# Designing a minibinder for a Vibrio relaxase-domain protein

A small hydrophobic patch bordered by amides and carboxylates asks two things of a binder: cover the nonpolar surface, and give nearby polar groups partners in place of the water they lose. That is the problem at this site on a relaxase/mobilization nuclease domain-containing protein from Vibrio parahaemolyticus. Nothing here is measured; all structures and outcomes are computed predictions.

Target sequence: KRWFLMLVKFFKPTASKGVTGGIDYLLGDKNRSEKPELLSGNPDVTRQLLHNSTFKNAYTTGCLSFAKEESDISKELQSNLMQSFEETLMSGLDASQYDCVWIKHTDKDGRLELNFHIVNTELNTGKRLQPYIHKFDMPRIETWKSLQNDLHQLSDPNAPERKRTLQLGNNNKKRNEVQAEIHNYLEECWIHNEINNRNDLINELNNLGIEITRTTKKAITIKVPEFEKPIRLKGELYNDNLEPCEKQIERQENRQREHDKEREQRIESNRSKLETLNQKIAEHRRKKYQPNAEEKYEVESIIDGSITSDFDTDLSVRLEHLESDNELLHEFISRVRESDKKPRWESNTLFDKEAAKEQLKR

Starting minibinder, 84 residues: MLRRAYAILKSQLKTLAALAGVSEEEFNKFFGIDDPEDVLEKRKEELLERAEEFLEEVKKSGVSGFMEKVFKNALKSFKESLER

The binder's helix 1 lies against target N42, D44, V45 and L123, while helix 4 and the loop before it meet target Q48, L49, N52 and the loop from T121 to G126. Each round makes substitutions in the best binder so far, called the template, and is judged against it.

## An outlying loop and the end of helix 1

What does D34Y do, at a binder loop position with no lasting target contact? Predicted binding is reduced, and the template stands. The variant cannot be placed reliably on the target, and the contacts do not explain why.

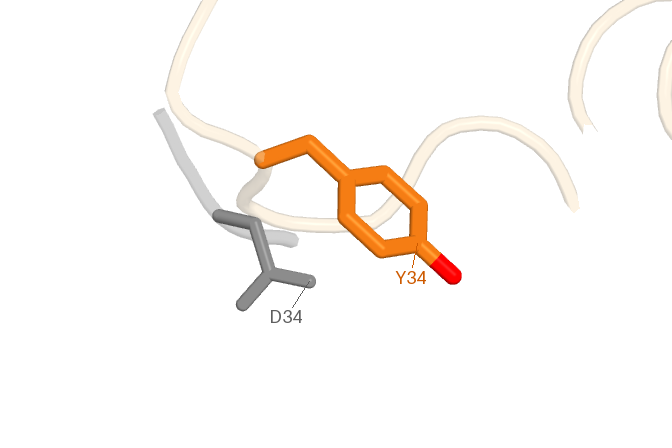
D34Y overlaid on the template's pose, with the old side chain gray and the new one orange; target residues, blue in other close-ups, are too distant to appear. The close-ups each come from a single predicted structure, whose polar contacts are dashed; only those that persist from model to model count as bonds in the text.

How does L19K+N28E+S61R+A74T fare, when binder L19 rests on target L123, A74 grazes target Q48, and the other two make no steady contact? Predicted affinity rises, and all four substitutions enter the template.

The binder shifts. K19 still meets target L123, and adds a salt bridge to D99 and a hydrogen bond to the Y98 backbone, while binder T74 hydrogen-bonds to target Q48. E28 and R61 stay out of the interface. Lysine plausibly suits this border, with a hydrocarbon stem for the leucine and a charged tip for the aspartate, but no single substitution can take the credit.

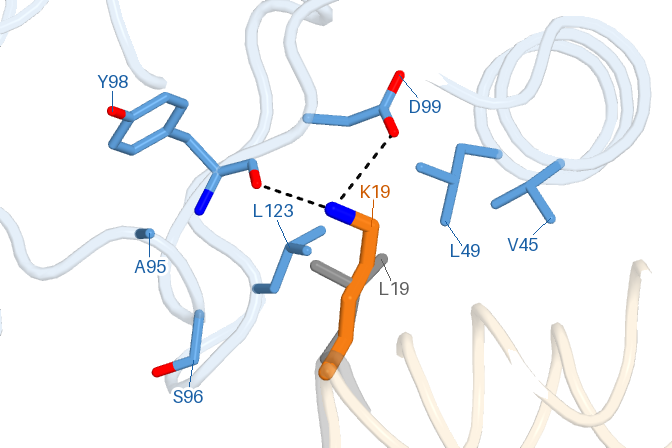
L19K beside target Y98, D99 and L123.

## The hydrophobic patch and its rim

Binder I8 only brushes target D44, whereas F66 nestles among target L49, N52, T121, L123 and G126, so what follows from I8L+F66M? The pair is predicted to destabilize the complex and is dropped.

L8 remains marginal, and M66 loses target L123 and G126. Binder S11 gains a backbone hydrogen bond to target N42, but N73 loses its bond to target N52. A thin, flexible methionine probably covers the patch less well than a ring.

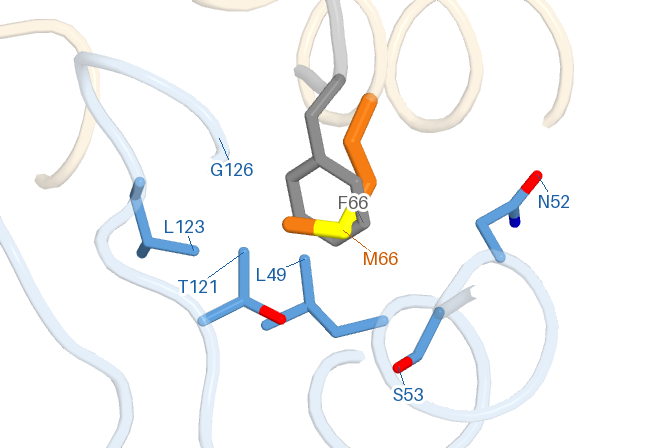
F66M among target L49, N52, T121, L123 and G126.

What about I8T+T15I+K19F+S64D? Besides the marginal I8, this replaces T15, which hydrogen-bonds to target N42 and touches V45; K19, which engages target Y98, D99 and L123; and S64, which bonds to the target's L123 backbone. Predicted affinity falls sharply, so the template stays.

No reliable binding arrangement emerges. Isoleucine and phenylalanine side chains cannot make the old hydrogen bonds, and aspartate brings a charge close to the target's loop. Any of these could contribute.

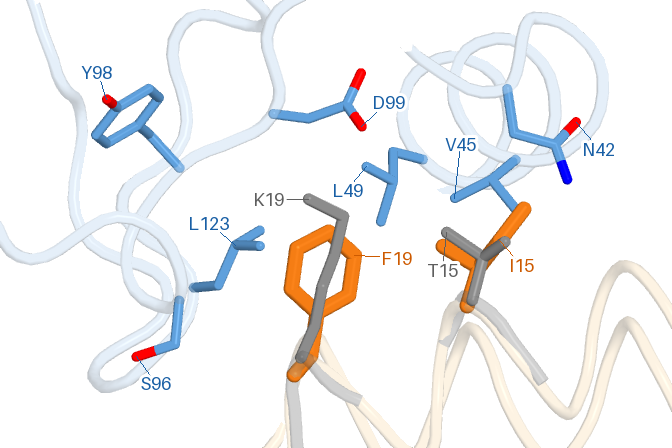
K19F and T15I overlaid on the template's pose, near target N42, V45, D99 and L123.

## Positions away from the target

Neither binder D34 nor E57, in helix 3, holds a steady target contact, so does D34Y+E57F matter? Predicted binding is improved, and both are carried forward. Neither new residue engages the target, leaving the gain unexplained by contacts. D34Y alone is unfavorable in the starting design, so the difference could lie in E57F, the pairing or the changed template.

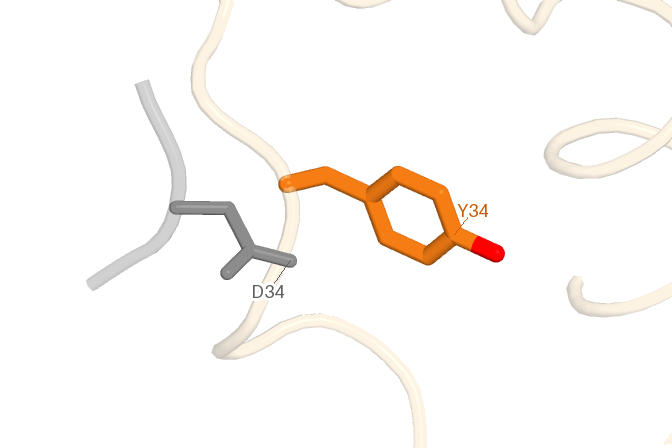
D34Y, with no target residue near enough to draw.

## The contact face of helix 1

What happens with T15H+K19N, which replaces the binder's partners for target N42 and V45 and for target Y98, D99 and L123? Predicted binding is greatly reduced, and neither substitution is kept. The variant has no dependable position on the target. Histidine may be too bulky beside N42, or asparagine too short to reach D99.

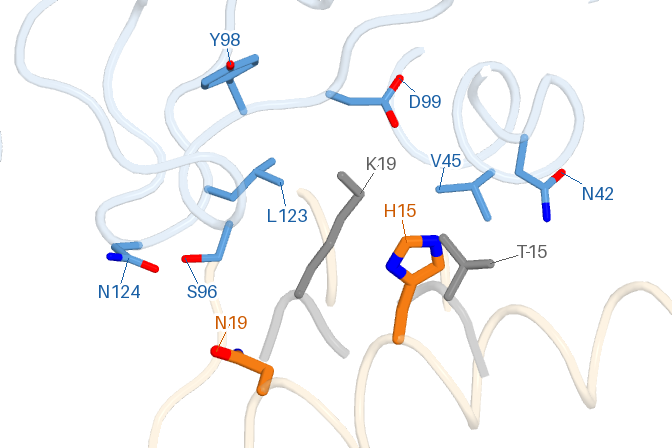
K19N and T15H overlaid on the template's pose, near target N42, V45, Y98 and D99.

Binder Q12 lies against target D44 and V45 and hydrogen-bonds to the D44 backbone; what does Q12H do? It is predicted to destabilize the complex strongly, so glutamine stays. The binder moves, and H12 touches D44 but loses both the hydrogen bond and V45. A rigid ring probably cannot follow the path of glutamine's flexible chain.

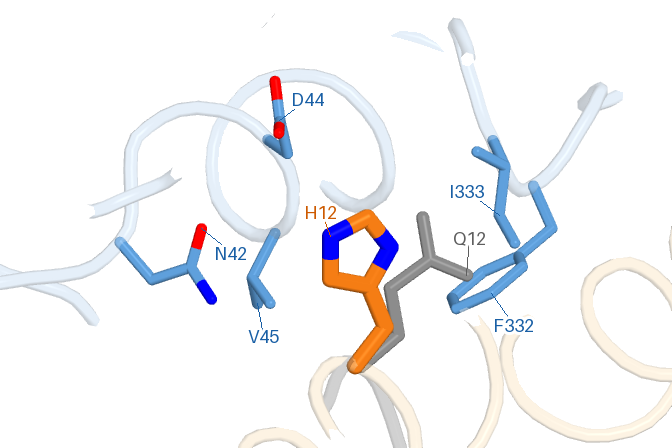
Q12H beside target N42, D44 and V45.

## The start of helix 4

What comes of G65A, where the binder's glycine makes no sustained target contact? Predicted affinity rises, and A65 joins the template. Alanine makes no such contact either. It does favor helices more than glycine does, so it may steady the turn that presents the neighboring F66.

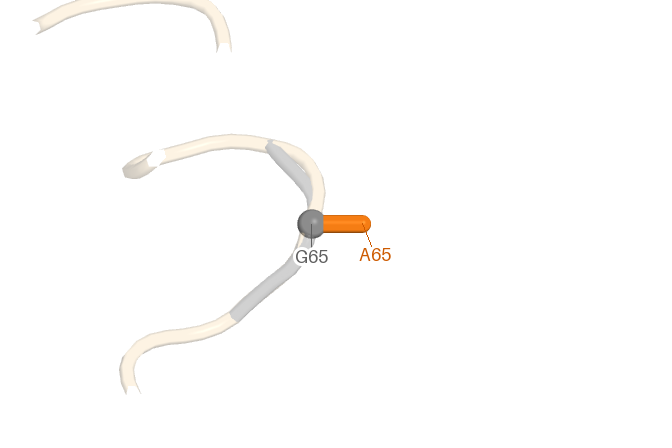
G65A, with no target residue within drawing range.

## The polar edges

How does the binder respond to S11Y+A18E+K19R+K69I? S11 hydrogen-bonds to target N42, A18 skims target S96, K19 pairs with target D99, and K69 leans on target N52. There is a large fall in predicted affinity, and the set is discarded.

The binder's placement becomes uncertain. Tyrosine may crowd target N42, or glutamate may be repelled by target D99, but the four effects cannot be separated.

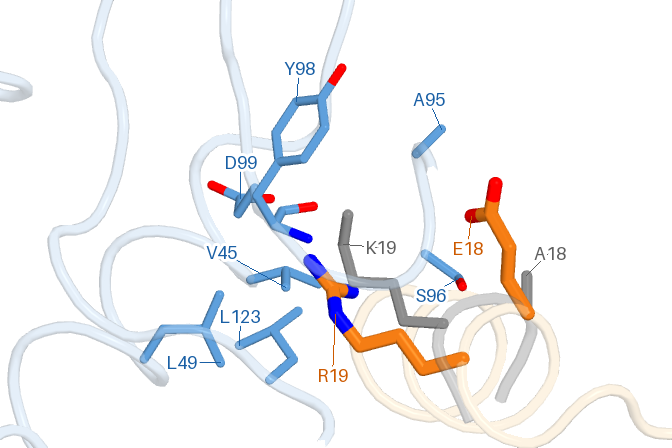
K19R and A18E overlaid on the template's pose, near target S96, Y98 and D99.

And S11T+Q12L, at the binder residues that hydrogen-bond to target N42 and the D44 backbone? Predicted binding is reduced, leaving the template as it is.

In a shifted pose, T11 hardly reaches N42, and L12 lies against target D44, V45 and Q48 without a hydrogen bond. Binder T15 loses packing against N42, although K19, M67 and T74 gain contacts with target V45, L49 and Q48, respectively. These gains apparently do not repay the two lost hydrogen bonds.

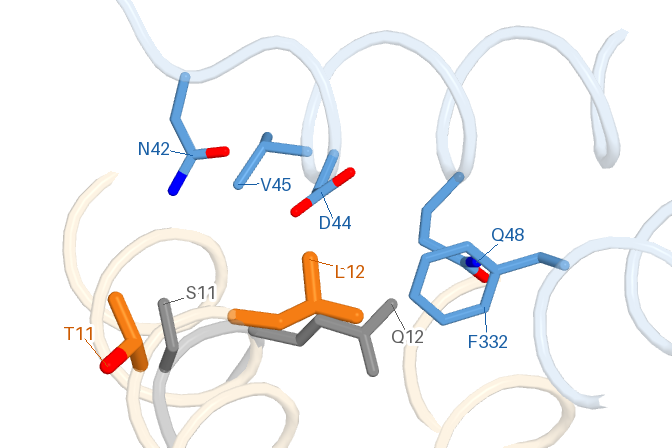
Q12L and S11T near target N42, D44, V45 and Q48.

## Around target V45, L49 and L123

Binder M67 rests against target L123; what is the effect of M67Y? Predicted affinity falls steeply, and methionine is retained. Y67 still touches L123, and binder K69 even gains a hydrogen bond to the target's N52 backbone, so the contacts do not account for the loss. The stiff ring may fit poorly where methionine can bend.

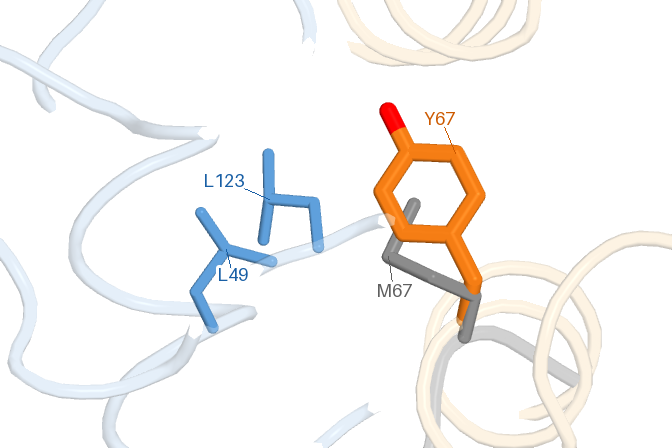
M67Y next to target L49 and L123.

What does S11A+L16F+K19E+N73S bring? In the template, S11 and N73 hydrogen-bond to target N42 and N52, respectively, L16 covers target V45, and K19 pairs with target D99. The combination is predicted to destabilize the complex severely and is set aside.

No trustworthy pose results. A negative charge facing D99 is one plausible cause, alongside lost hydrogen bonding and extra bulk over V45.

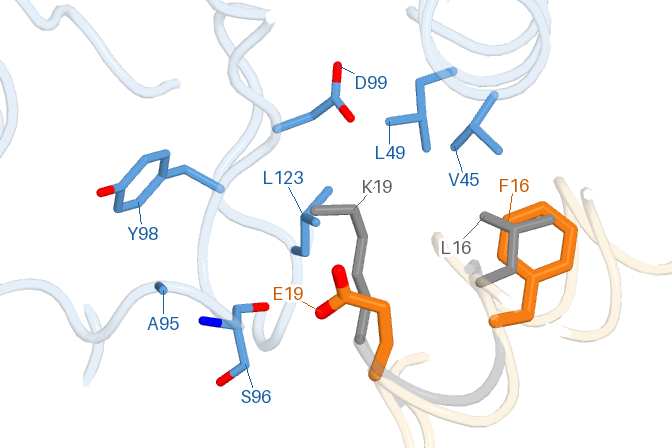
K19E and L16F near target V45, L49, D99 and L123.

With binder L16 on target V45 and K69 on target N52, how does L16A+K69R turn out? Predicted binding is much reduced, and the template holds. The variant finds no well-defined position. Lost cover over V45 seems the likelier cause, since arginine preserves lysine's charge, but neither substitution is tested alone.

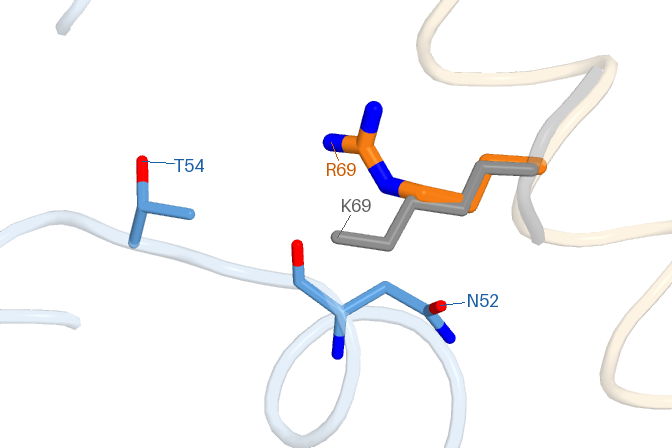
K69R overlaid on the template's pose, beside target N52 and T54.

What does F66M do by itself, replacing the binder ring that spans target L49, N52, T121, L123 and G126? Predicted affinity falls a long way, so F66 remains. Methionine again misses L123 and G126. The binder shifts, with V70 gaining contact with target Q48 and Q12 losing its bond to the target's D44 backbone. This suggests that the ring helps seat both contacting helices.

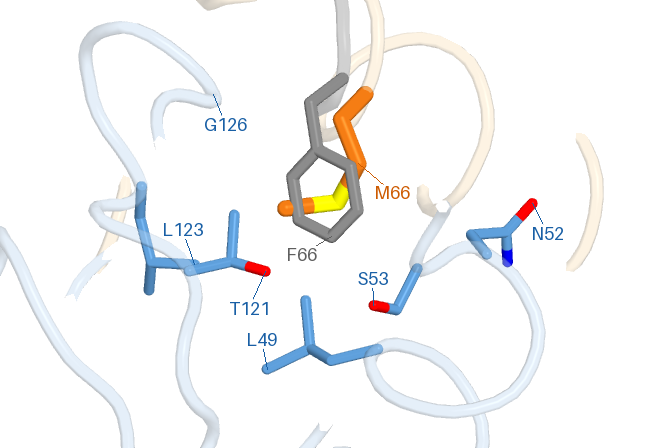
F66M with target L49, N52, T121, L123 and G126.

How about I8F+Q12N+L16A+M67A? Binder I8 grazes target D44, Q12 bonds to that residue's backbone, and L16 and M67 cover target V45 and L123. Predicted binding is heavily reduced, and none of the four is adopted. The model cannot settle on a placement. Three contacting side chains shorten at once, probably costing both polar reach and nonpolar cover.

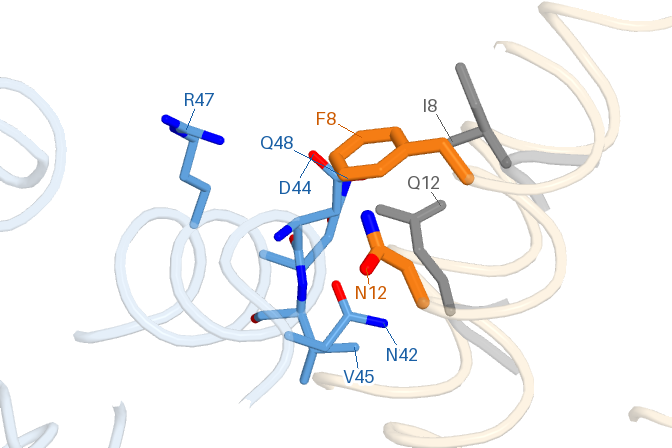
Q12N and I8F overlaid on the template's pose, near target N42, D44 and V45.

Binder K19 forms a salt bridge with target D99, bonds to the Y98 backbone and touches L123; what happens with K19Y? It is predicted to stabilize the complex, and Y19 enters the template.

Tyrosine lies against target S96, Y98, D99 and L123 and hydrogen-bonds to D99. A positive charge therefore appears dispensable. Like lysine, tyrosine has a nonpolar body and a polar tip, and its broader surface probably fits this border better.

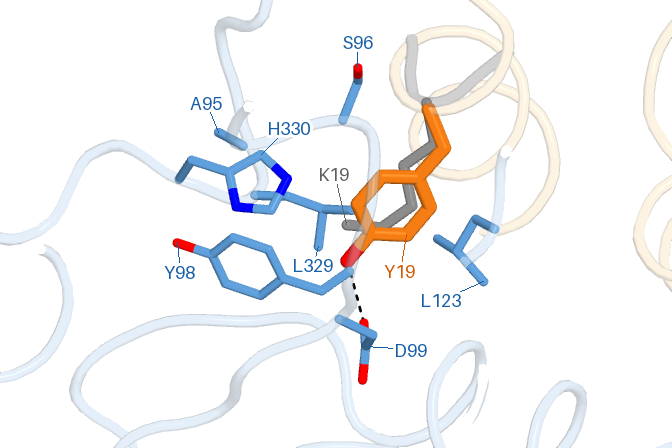
K19Y beside target S96, Y98, D99 and L123.

## The whole interface

The best design carries L19Y+N28E+D34Y+E57F+S61R+G65A+A74T. Its predicted binding is greatly improved over the start, and its interface is modelled with confidence.

Final sequence: MLRRAYAILKSQLKTLAAYAGVSEEEFEKFFGIYDPEDVLEKRKEELLERAEEFLEFVKKRGVSAFMEKVFKNTLKSFKESLER

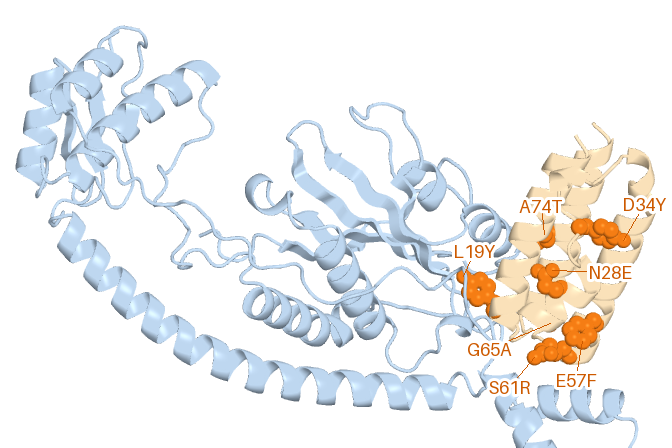
The final complex, with the target pale blue, the binder pale orange and side chains that differ from the start as orange spheres.

The predictions favor a nonpolar center: an aromatic ring at binder position 66 across target L49, T121 and L123, flanked by L16 on target V45, a flexible M67 on target L123, and V70 on target L49. At position 19 they favor a long side chain that covers target L123 and donates a hydrogen bond to D99, with tyrosine the best of those tried.

Around that center, the favored design uses neutral polar residues. Binder S11 and T15 bond to target N42, S64 to the L123 backbone, N73 to N52 and S77 to Q48, though none is tested alone, and glutamine is preferred at position 12, against target D44 and V45. Just off the interface, alanine is favored over glycine at 65.

The predictions argue most directly against histidine at 12, methionine at 66 and tyrosine at 67. More tentatively, from combined substitutions, they discourage shrinking L16, replacing the partners of target N42, or pointing an acidic side chain at target D99.